# Shaping a nanobody against an actinomycete protein phosphatase

The starting design is a 113-residue nanobody modelled against strands and loops of a serine/threonine protein phosphatase from Actinomycetes, possibly a single domain of it.

Target sequence: MSAPPPEGLPDPEDVFDHLRREDGEHVGYIEMSADGRFIPYDRLWVRRSEAMELDEAEAVLDAIGLRLLAEDWLLEEDDLQTGEASWTRVRIREIHRDRVIVARAMEDLSATNIAKSVDLIGAIELPLPTTRLRSAS

Starting nanobody: DVQLQASGGGSVQAGGSLRLSCVASQNNLTNSIMGWYRQVPGSQRERVALISKKKTFLAGSVEGRFTISRDNAKNSIYLQMNNLKPEDSAVYYCRALAGRSYWGQGTQVTVSS

The two are predicted to dock like this:
């Protein structure tokens, strides 16, 4: 998949929340383009396809669902003392319309000690859309 | 759930006009996308017109002849159809996208030459 979209959001007056039919979960957004076609965005405001028919855009978002919450992500951080950019493994804890809250996950310890856990070392709030998150897979 | 009720269909001679109405049962559709589709037996439904809060879209085949509008106080949209042609004959369905997609029952438009 491509990198997250550049800064800015589509015009909110042309964008609708999309709720998955089966359970009503808010799985993304759909924008109506000027040519009467539709662009699906996931909950992180990442564009998931070119403009398409409405039913197709709905299906794209239904298929993605909320898997974002089950995945590992890489967060870009700068170390002020070294000036180096680094990528820290995080999990998404909350997604809101205009922001996402992530938490660092402890990396897996040896198999003989402790199974990998998601312990919060600190919650970090990022505005959406963001270029500071990448899929870890 | 949203219930959509379409009305205003009927028979008309070519060159005539009709106005379709679609009333939604829920009063919070002001920020939804609504629109009209039409279907001739044996074909897929075709998009005719869409309206969002700010923008409208009209299919090329009806541009200049049809106008879509919204009256938020009446929770309704309208399709004004002028200069009707026999190829406009179809069942017209209204649709609302308000979290999920809802369809109204169709209203028949028949244009005789």
């Amino acid at each position: 998949m491509s990198a997250p979209p550049p800064e800015g959001l589509p015009d909110p007056e042309d964008v609708f929340d999309h709720l998955r039919r089966e359970d009503g979960e808010h799985v993304g957004y759909i924008e109506m383009s000027a040519d009467g076609r539709f662009i699906p965005y996931d909950r992180l405001w990442v564009r998931r396809s070119e403009a398409m028919e409405l039913d197709e855009a709905e299906a794209v978002l239904d298929a993605i669902g909320l898997r974002l919450l089950a995945e590992d992500w890489l967060l870009e951080e700068d170390d002020l003392q070294t000036g180096e950019a680094s990528w820290t493994r995080v999990r998404i804890r909350e997604i809101h319309r205009d922001r996402v809250i992530v938490a660092r996950a402890m990396e897996d310890l040896s198999a003989t000690n402790i199974a990998k856990s998601v312990d919060l070392i600190g919650a970090i709030e990022l505005p959406l859309p963001t270029t500071r998150l990448r899929s870890a897979s | 759930d949203v219930q959509l009720q379409a009305s205003g269909g009927g028979s008309v001679q070519a060159g005539g006009s009709l106005r379709l109405s679609c009333v939604a049962s829920q009063n919070n559709l002001t920020n939804s996308i609504m629109g009209w589709y039409r279907q001739v037996p044996g074909s897929q439904r075709e998009r005719v017109a869409l309206i969002s809060k700010k923008k409208t879209f009209l299919a090329g085949s009806v541009e200049g002849r049809f106008t879509i509008s919204r009256d938020n106080a009446k929770n309704s949209i309208y399709l004004q159809m002028n200069n009707l042609k026999p190829e406009d004959s179809a069942v017209y369905y209204c649709r609302a996208l308000a979290g999920r997609s809802y369809w109204g029952q169709g209203t028949q438009v028949t244009v005789s030459s």

Every structure and binding outcome here is predicted, not measured. Numbering runs sequentially along each chain and follows no antibody scheme.

The binder's I33 (CDR1), L50 (CDR2) and L97 (CDR3) cover a hydrophobic patch formed by target F16, M32 and F38. In CDR2, residues S52 to K55 meet an acidic target loop at E13 and D14, while F57 rests against target D35 and G36. Framework R47 pairs with target E53, and CDR3 reaches target L19, R21, L54 and D55. Each mutant is compared with its parent, the best design so far.

## CDR3 and the CDR2 face

If R95N/G99Y were made, would you predict a stronger or weaker binder? Weaker, so the parent stays. In CDR3, N95 gives up the arginine's salt bridge to target D55 and its contact with target L54. Y99 keeps the glycine's backbone hydrogen bond to target L19 and adds packing there. The lost charge pair may outweigh that gain, but neither change is tested alone.

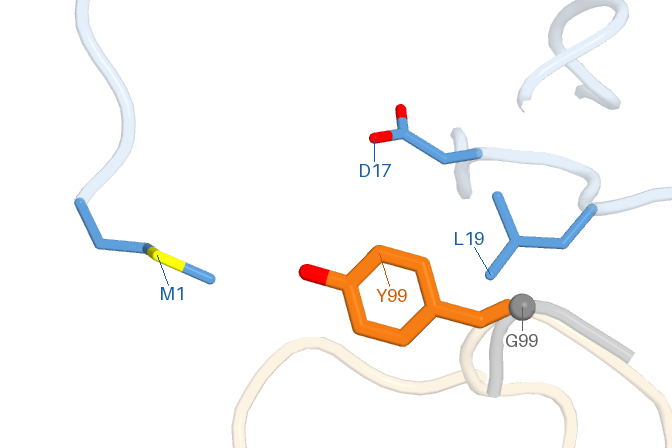
G99Y beside target D17 and L19, with the old side chain gray, the new one orange and target residues blue. Dashes in these pictures mark polar contacts in a single prediction; the text follows the consensus of the predictions, so the two can differ.

Imagine a mutant that differs from the parent only by S32I/F57M. How would its predicted affinity compare? It is far lower, and both changes are dropped. Binder S32 only grazes target F16, whereas F57 lies against target D35 and G36. The mutant cannot be placed reliably on the target. A flexible methionine may be a poor substitute for a flat ring, though I32 could also contribute.

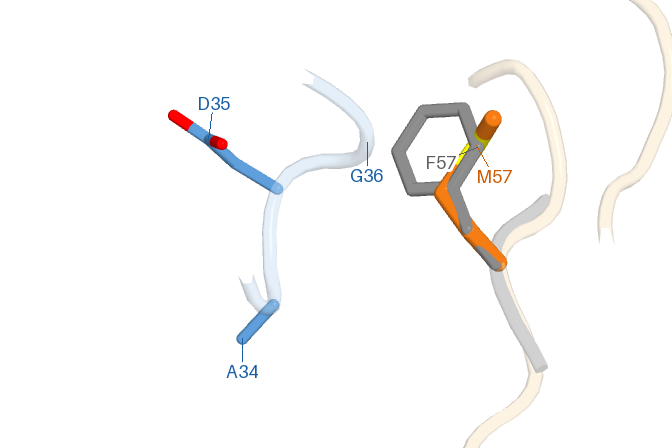
F57M near target A34, D35 and G36.

What is the expected affinity change for S52P/F57T? A large decrease, leaving the parent in place. Proline removes the hydroxyl of binder S52, a residue that hydrogen-bonds to target D14, and restricts the CDR2 backbone. Threonine removes the ring at 57. Either could matter, and there is no dependable model of the complex to tell them apart.

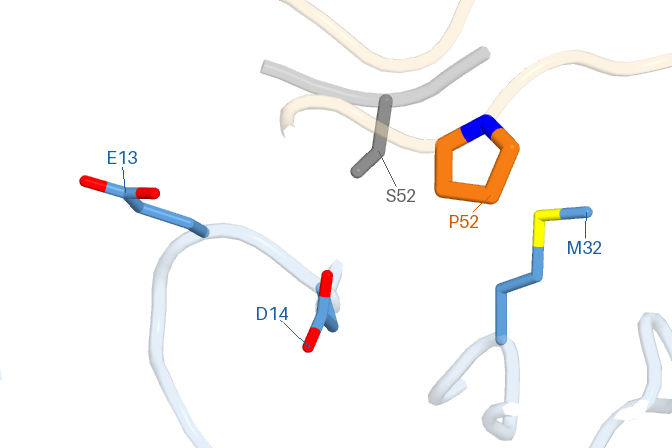
S52P near target E13, D14 and M32.

Is K55L predicted to bind more tightly or more loosely than the parent? Neither; it does about as well and is not kept. This CDR2 position loses its salt bridge to target D14, but the leucine still touches D14 and also reaches target M32, S33 and A34. The added packing plausibly makes up for the lost charge pair.

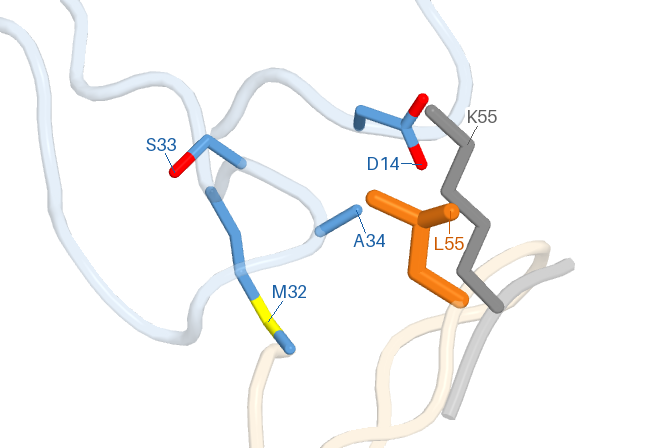
K55L with target D14, M32, S33 and A34.

Would you expect S52N/S101L to make a stronger or weaker binder? Much weaker, and it is set aside. No convincing bound arrangement emerges. In the parent, S52 bonds to target D14 while S101, in CDR3, only brushes target E58. Asparagine can hydrogen-bond too, so if position 52 is responsible, polarity alone is apparently not enough.

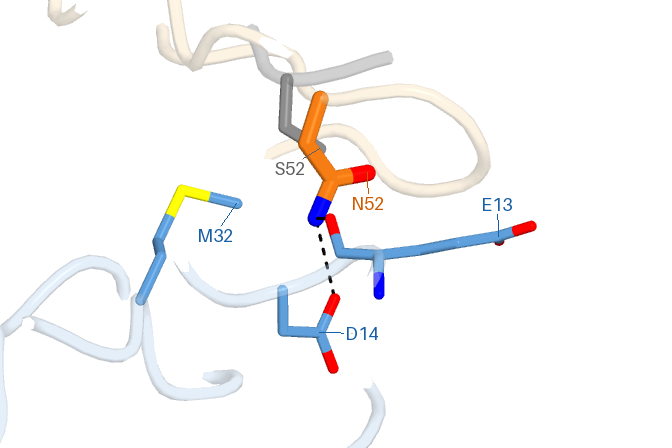
S52N beside target E13, D14 and M32.

Suppose the only difference from the parent is S52I/G99T. How does the modelled affinity compare? It is far lower, so the parent stands. Both changes put branched side chains where small binder residues form hydrogen bonds, S52 to target D14 and G99 to the backbone of target L19. Crowding is a reasonable guess, but the mutant's placement is too uncertain to show it.

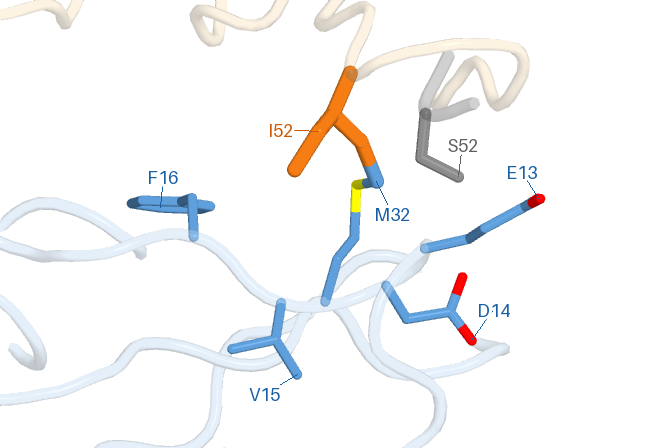
S52I among target D14, V15, F16 and M32.

What change in affinity is predicted for F57L/S101I? A large drop, and neither change survives. Isoleucine replaces a binder serine that hardly meets target E58, and leucine replaces the ring lying against target D35 and G36. The complex is no longer modelled with confidence, which hints that position 57 needs more than hydrophobicity, although I101 may share the blame.

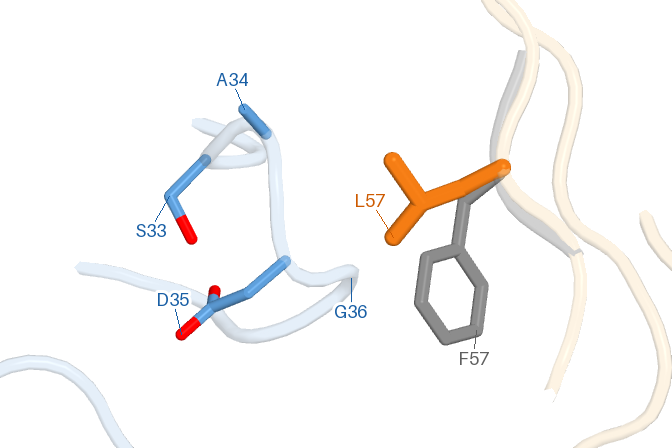
F57L, with the mutant laid onto the earlier design's pose, near target S33, A34, D35 and G36.

Should we expect F57W to bind more tightly or more loosely? About equally well, so F57 stays. Tryptophan preserves the contact with target D35 and G36 and adds a hydrogen bond to the D35 backbone, while binder R47 loses its packing against G36. Glycine leaves the target backbone exposed, and either flat ring seems able to cover it.

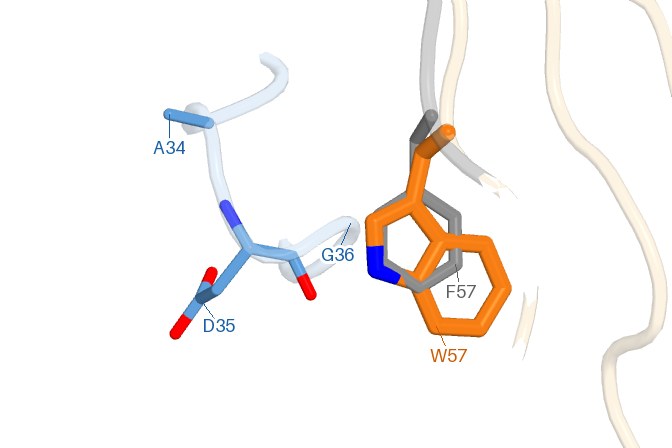
F57W beside target A34, D35 and G36.

With S52Q/G99I, is the predicted binding stronger or weaker? Much weaker, and the mutant is discarded. Glutamine lengthens the binder side chain facing target D14, and isoleucine replaces the flexible glycine bonded to target L19. Both sites may have little spare room, but no trustworthy pose is available to confirm that.

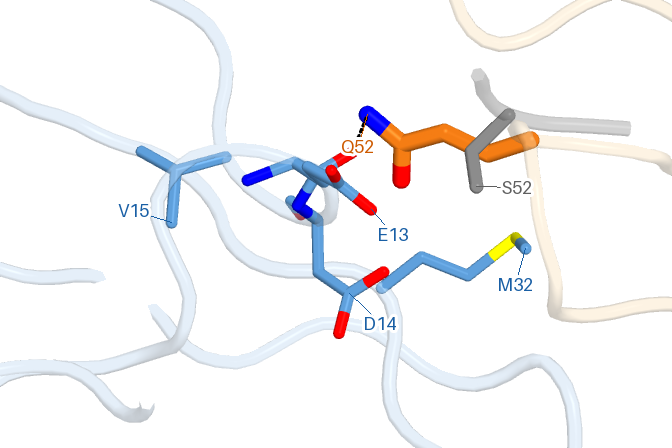
S52Q near target E13, D14, V15 and M32.

## Around target R21 and F16

Picture the parent with R100Y alone. How would its computed affinity compare? It is higher, and this mutant becomes the parent. In CDR3, R100 lay against target R21, one positive side chain beside another. Y100 contacts target L19, R20, R21 and G24, and binder S101 gains hydrogen bonds to target R21 and E58. The neutral ring probably relieves repulsion while offering a broader packing surface.

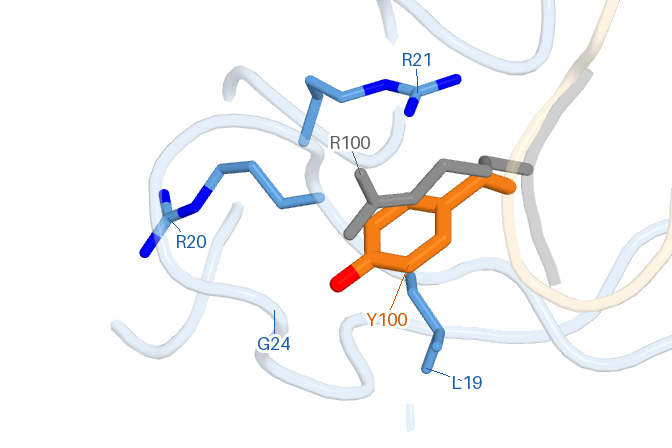
R100Y with target L19, R20, R21 and G24.

What is the expected effect of S52L/G99D on affinity? A large decrease, so the R100Y parent remains. Binder S52 touches the target only lightly in this parent, whereas L52 presses against target D14, V15, F16 and M32. D99 loses the backbone bond to target L19, and binder I33 and R95 lose packing against target M32 and L54, respectively. Extra bulk at 52 may shift the binder, or aspartate may unsettle CDR3.

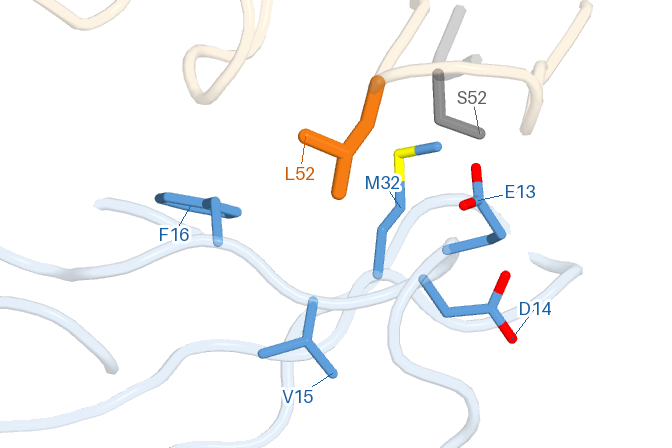
S52L among target D14, V15, F16 and M32.

Is S32M/Y102W modelled as binding more tightly or more loosely? Neither; it is comparable and is not adopted. Before and after, binder position 32 only skims target F16 and position 102 only skims target R21. Binder L97 picks up contact with F16, but the larger side chains themselves seem too peripheral to matter.

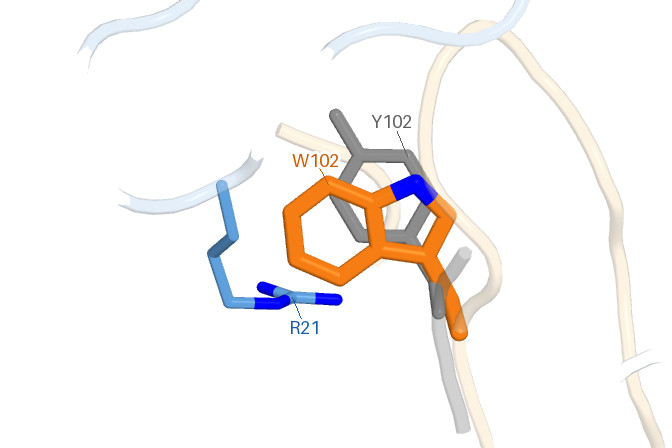
Y102W near target R21.

## The acidic loop and its neighbors

If K54R/K55L were made, would the prediction be a stronger or weaker binder? Stronger, and both changes join R100Y in the parent. Binder K54 formed a salt bridge with target E13; R54 pairs with D11, E13 and D14. L55 trades the lysine's bridge to target D14 for packing against M32, S33 and A34. K55L alone made little difference earlier, which points toward arginine and its broad charged group, though the changes may work together.

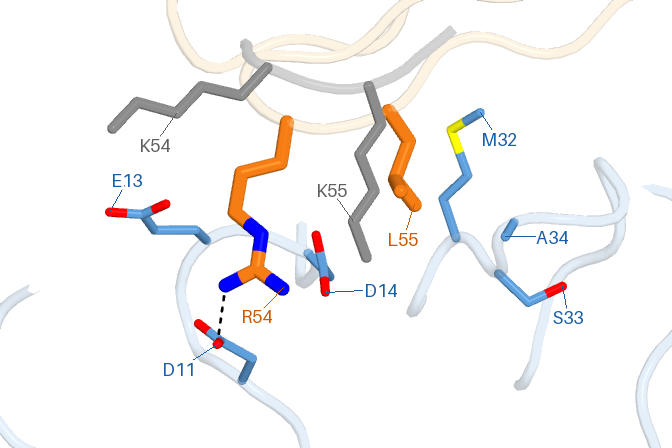
K54R/K55L with target D11, E13, D14, M32, S33 and A34.

Imagine adding only F57W to this parent. How does its predicted affinity compare? It is roughly unchanged, and phenylalanine is retained. W57 again covers target D35 and G36 and bonds to the D35 backbone. Binder S52 and K53 gain hydrogen bonds to the acidic loop, while I33 and L55 lose contact with target F38 and M32, respectively. These shifts may cancel.

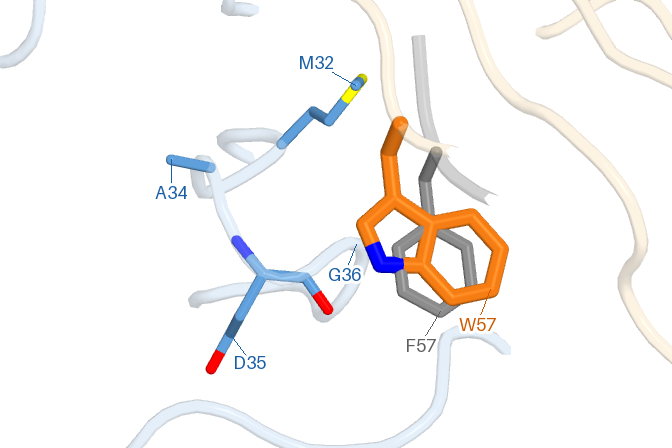
F57W near target M32, A34, D35 and G36.

What affinity change is expected for N31R/I33V? An increase, and this CDR1 pair is carried forward. The smaller V33 keeps target F16 and M32 but lets go of F38. N31 scarcely reached target F16, and R31 sits near target R97, a like charge. Binder D1 and R95 also lose salt bridges. None of this explains the gain. Binder S52 and K53 do acquire hydrogen bonds to target D14 and E13, so CDR2 may settle better.

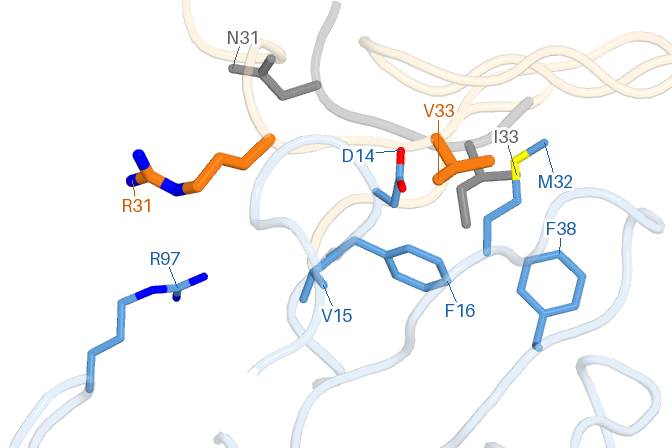
N31R/I33V with target F16, M32, F38 and R97.

Is S52R/K53R expected to hold the target more tightly or more loosely? Far more loosely, so the parent is kept. R52 exchanges the serine's bond to target D14 for bonds to the backbone of E13 and V15. R53 gains a salt bridge to target E13 but loses the backbone pairing with it, and binder R54 loses packing against target D11 and D14. Added positive charge apparently cannot make up for a disturbed fit.

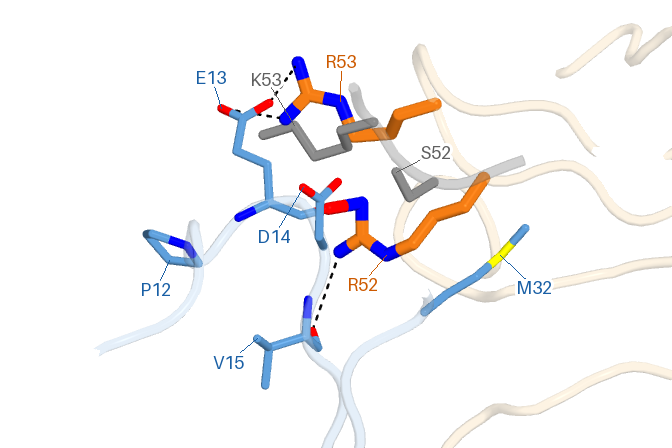
S52R/K53R beside target E13, D14 and V15.

Would you predict R54M/Y100D to be a stronger or weaker binder? Weaker, and it is not taken forward. M54 still touches target D14 but loses the arginine's salt bridges to D11 and D14. D100 makes no lasting contact, where tyrosine lay against target L19. Both charge pairing and ring packing are removed, and either loss could account for the result.

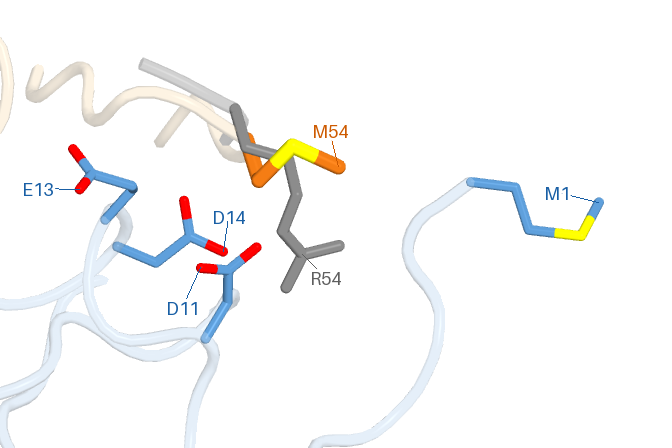
R54M near target D11, E13 and D14.

Consider the current parent with F57W as its only change. How would the modelled affinity compare? It is about the same, and the parent stays. The larger ring lies against target D35 and G36, as phenylalanine does. Its extra hydrogen bond to the D35 backbone brings no evident benefit, perhaps because it merely replaces a bond to water.

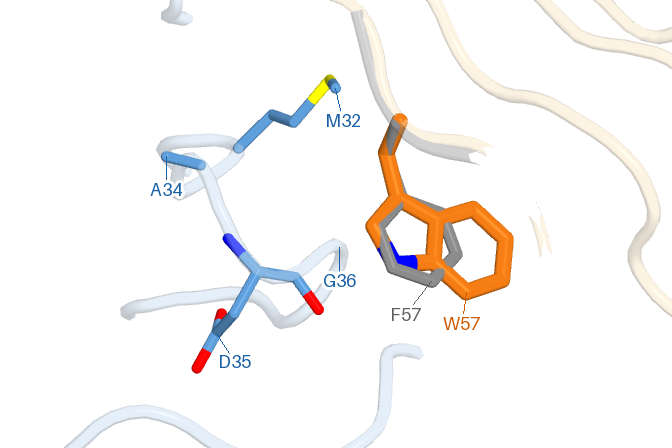
F57W with target M32, A34, D35 and G36.

## The whole interface

The best design carries N31R/I33V/K54R/K55L/R100Y. It is predicted to bind far better than the starting nanobody, and its interface is modelled with confidence.

Final sequence: DVQLQASGGGSVQAGGSLRLSCVASQNNLTRSVMGWYRQVPGSQRERVALISKRLTFLAGSVEGRFTISRDNAKNSIYLQMNNLKPEDSAVYYCRALAGYSYWGQGTQVTVSS

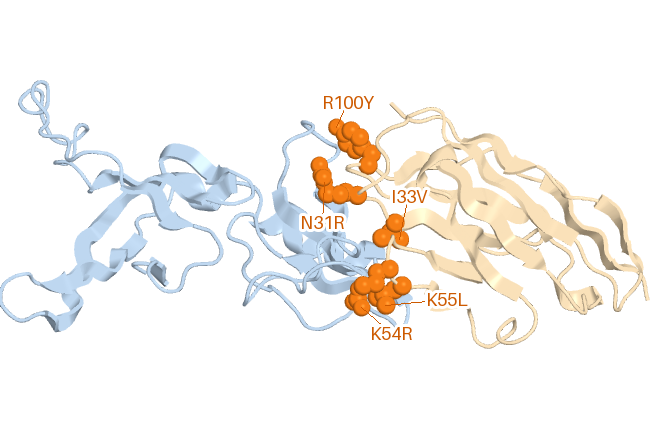
The final complex, with the target pale blue, the binder pale orange and the side chains that differ from the start as orange spheres.

The predictions favor a binder that covers target F16, M32 and F38 with hydrophobic side chains, here V33, L50 and L97, while framework R47 pairs with target E53. Along the acidic loop, they favor a small serine at binder position 52, backbone pairing at 53, and arginine at 54 alongside leucine at 55. Binder position 57 suits an aromatic ring over target D35 and G36, with phenylalanine and tryptophan doing about equally well. In CDR3, glycine at 99 pairs with the target backbone at D17 and L19, and tyrosine is preferred to arginine at 100. Binder R31 arrives together with V33, so its own value is unknown.

The same predictions argue against replacing binder S52 or G99, removing the ring at 57, or giving up the charge at 54 together with the ring at 100. All of these warnings come from paired changes, so they rest on inference, with the repeated large losses involving S52 giving the strongest pattern. Extra bulk at binder positions 32 and 102 offers no predicted gain.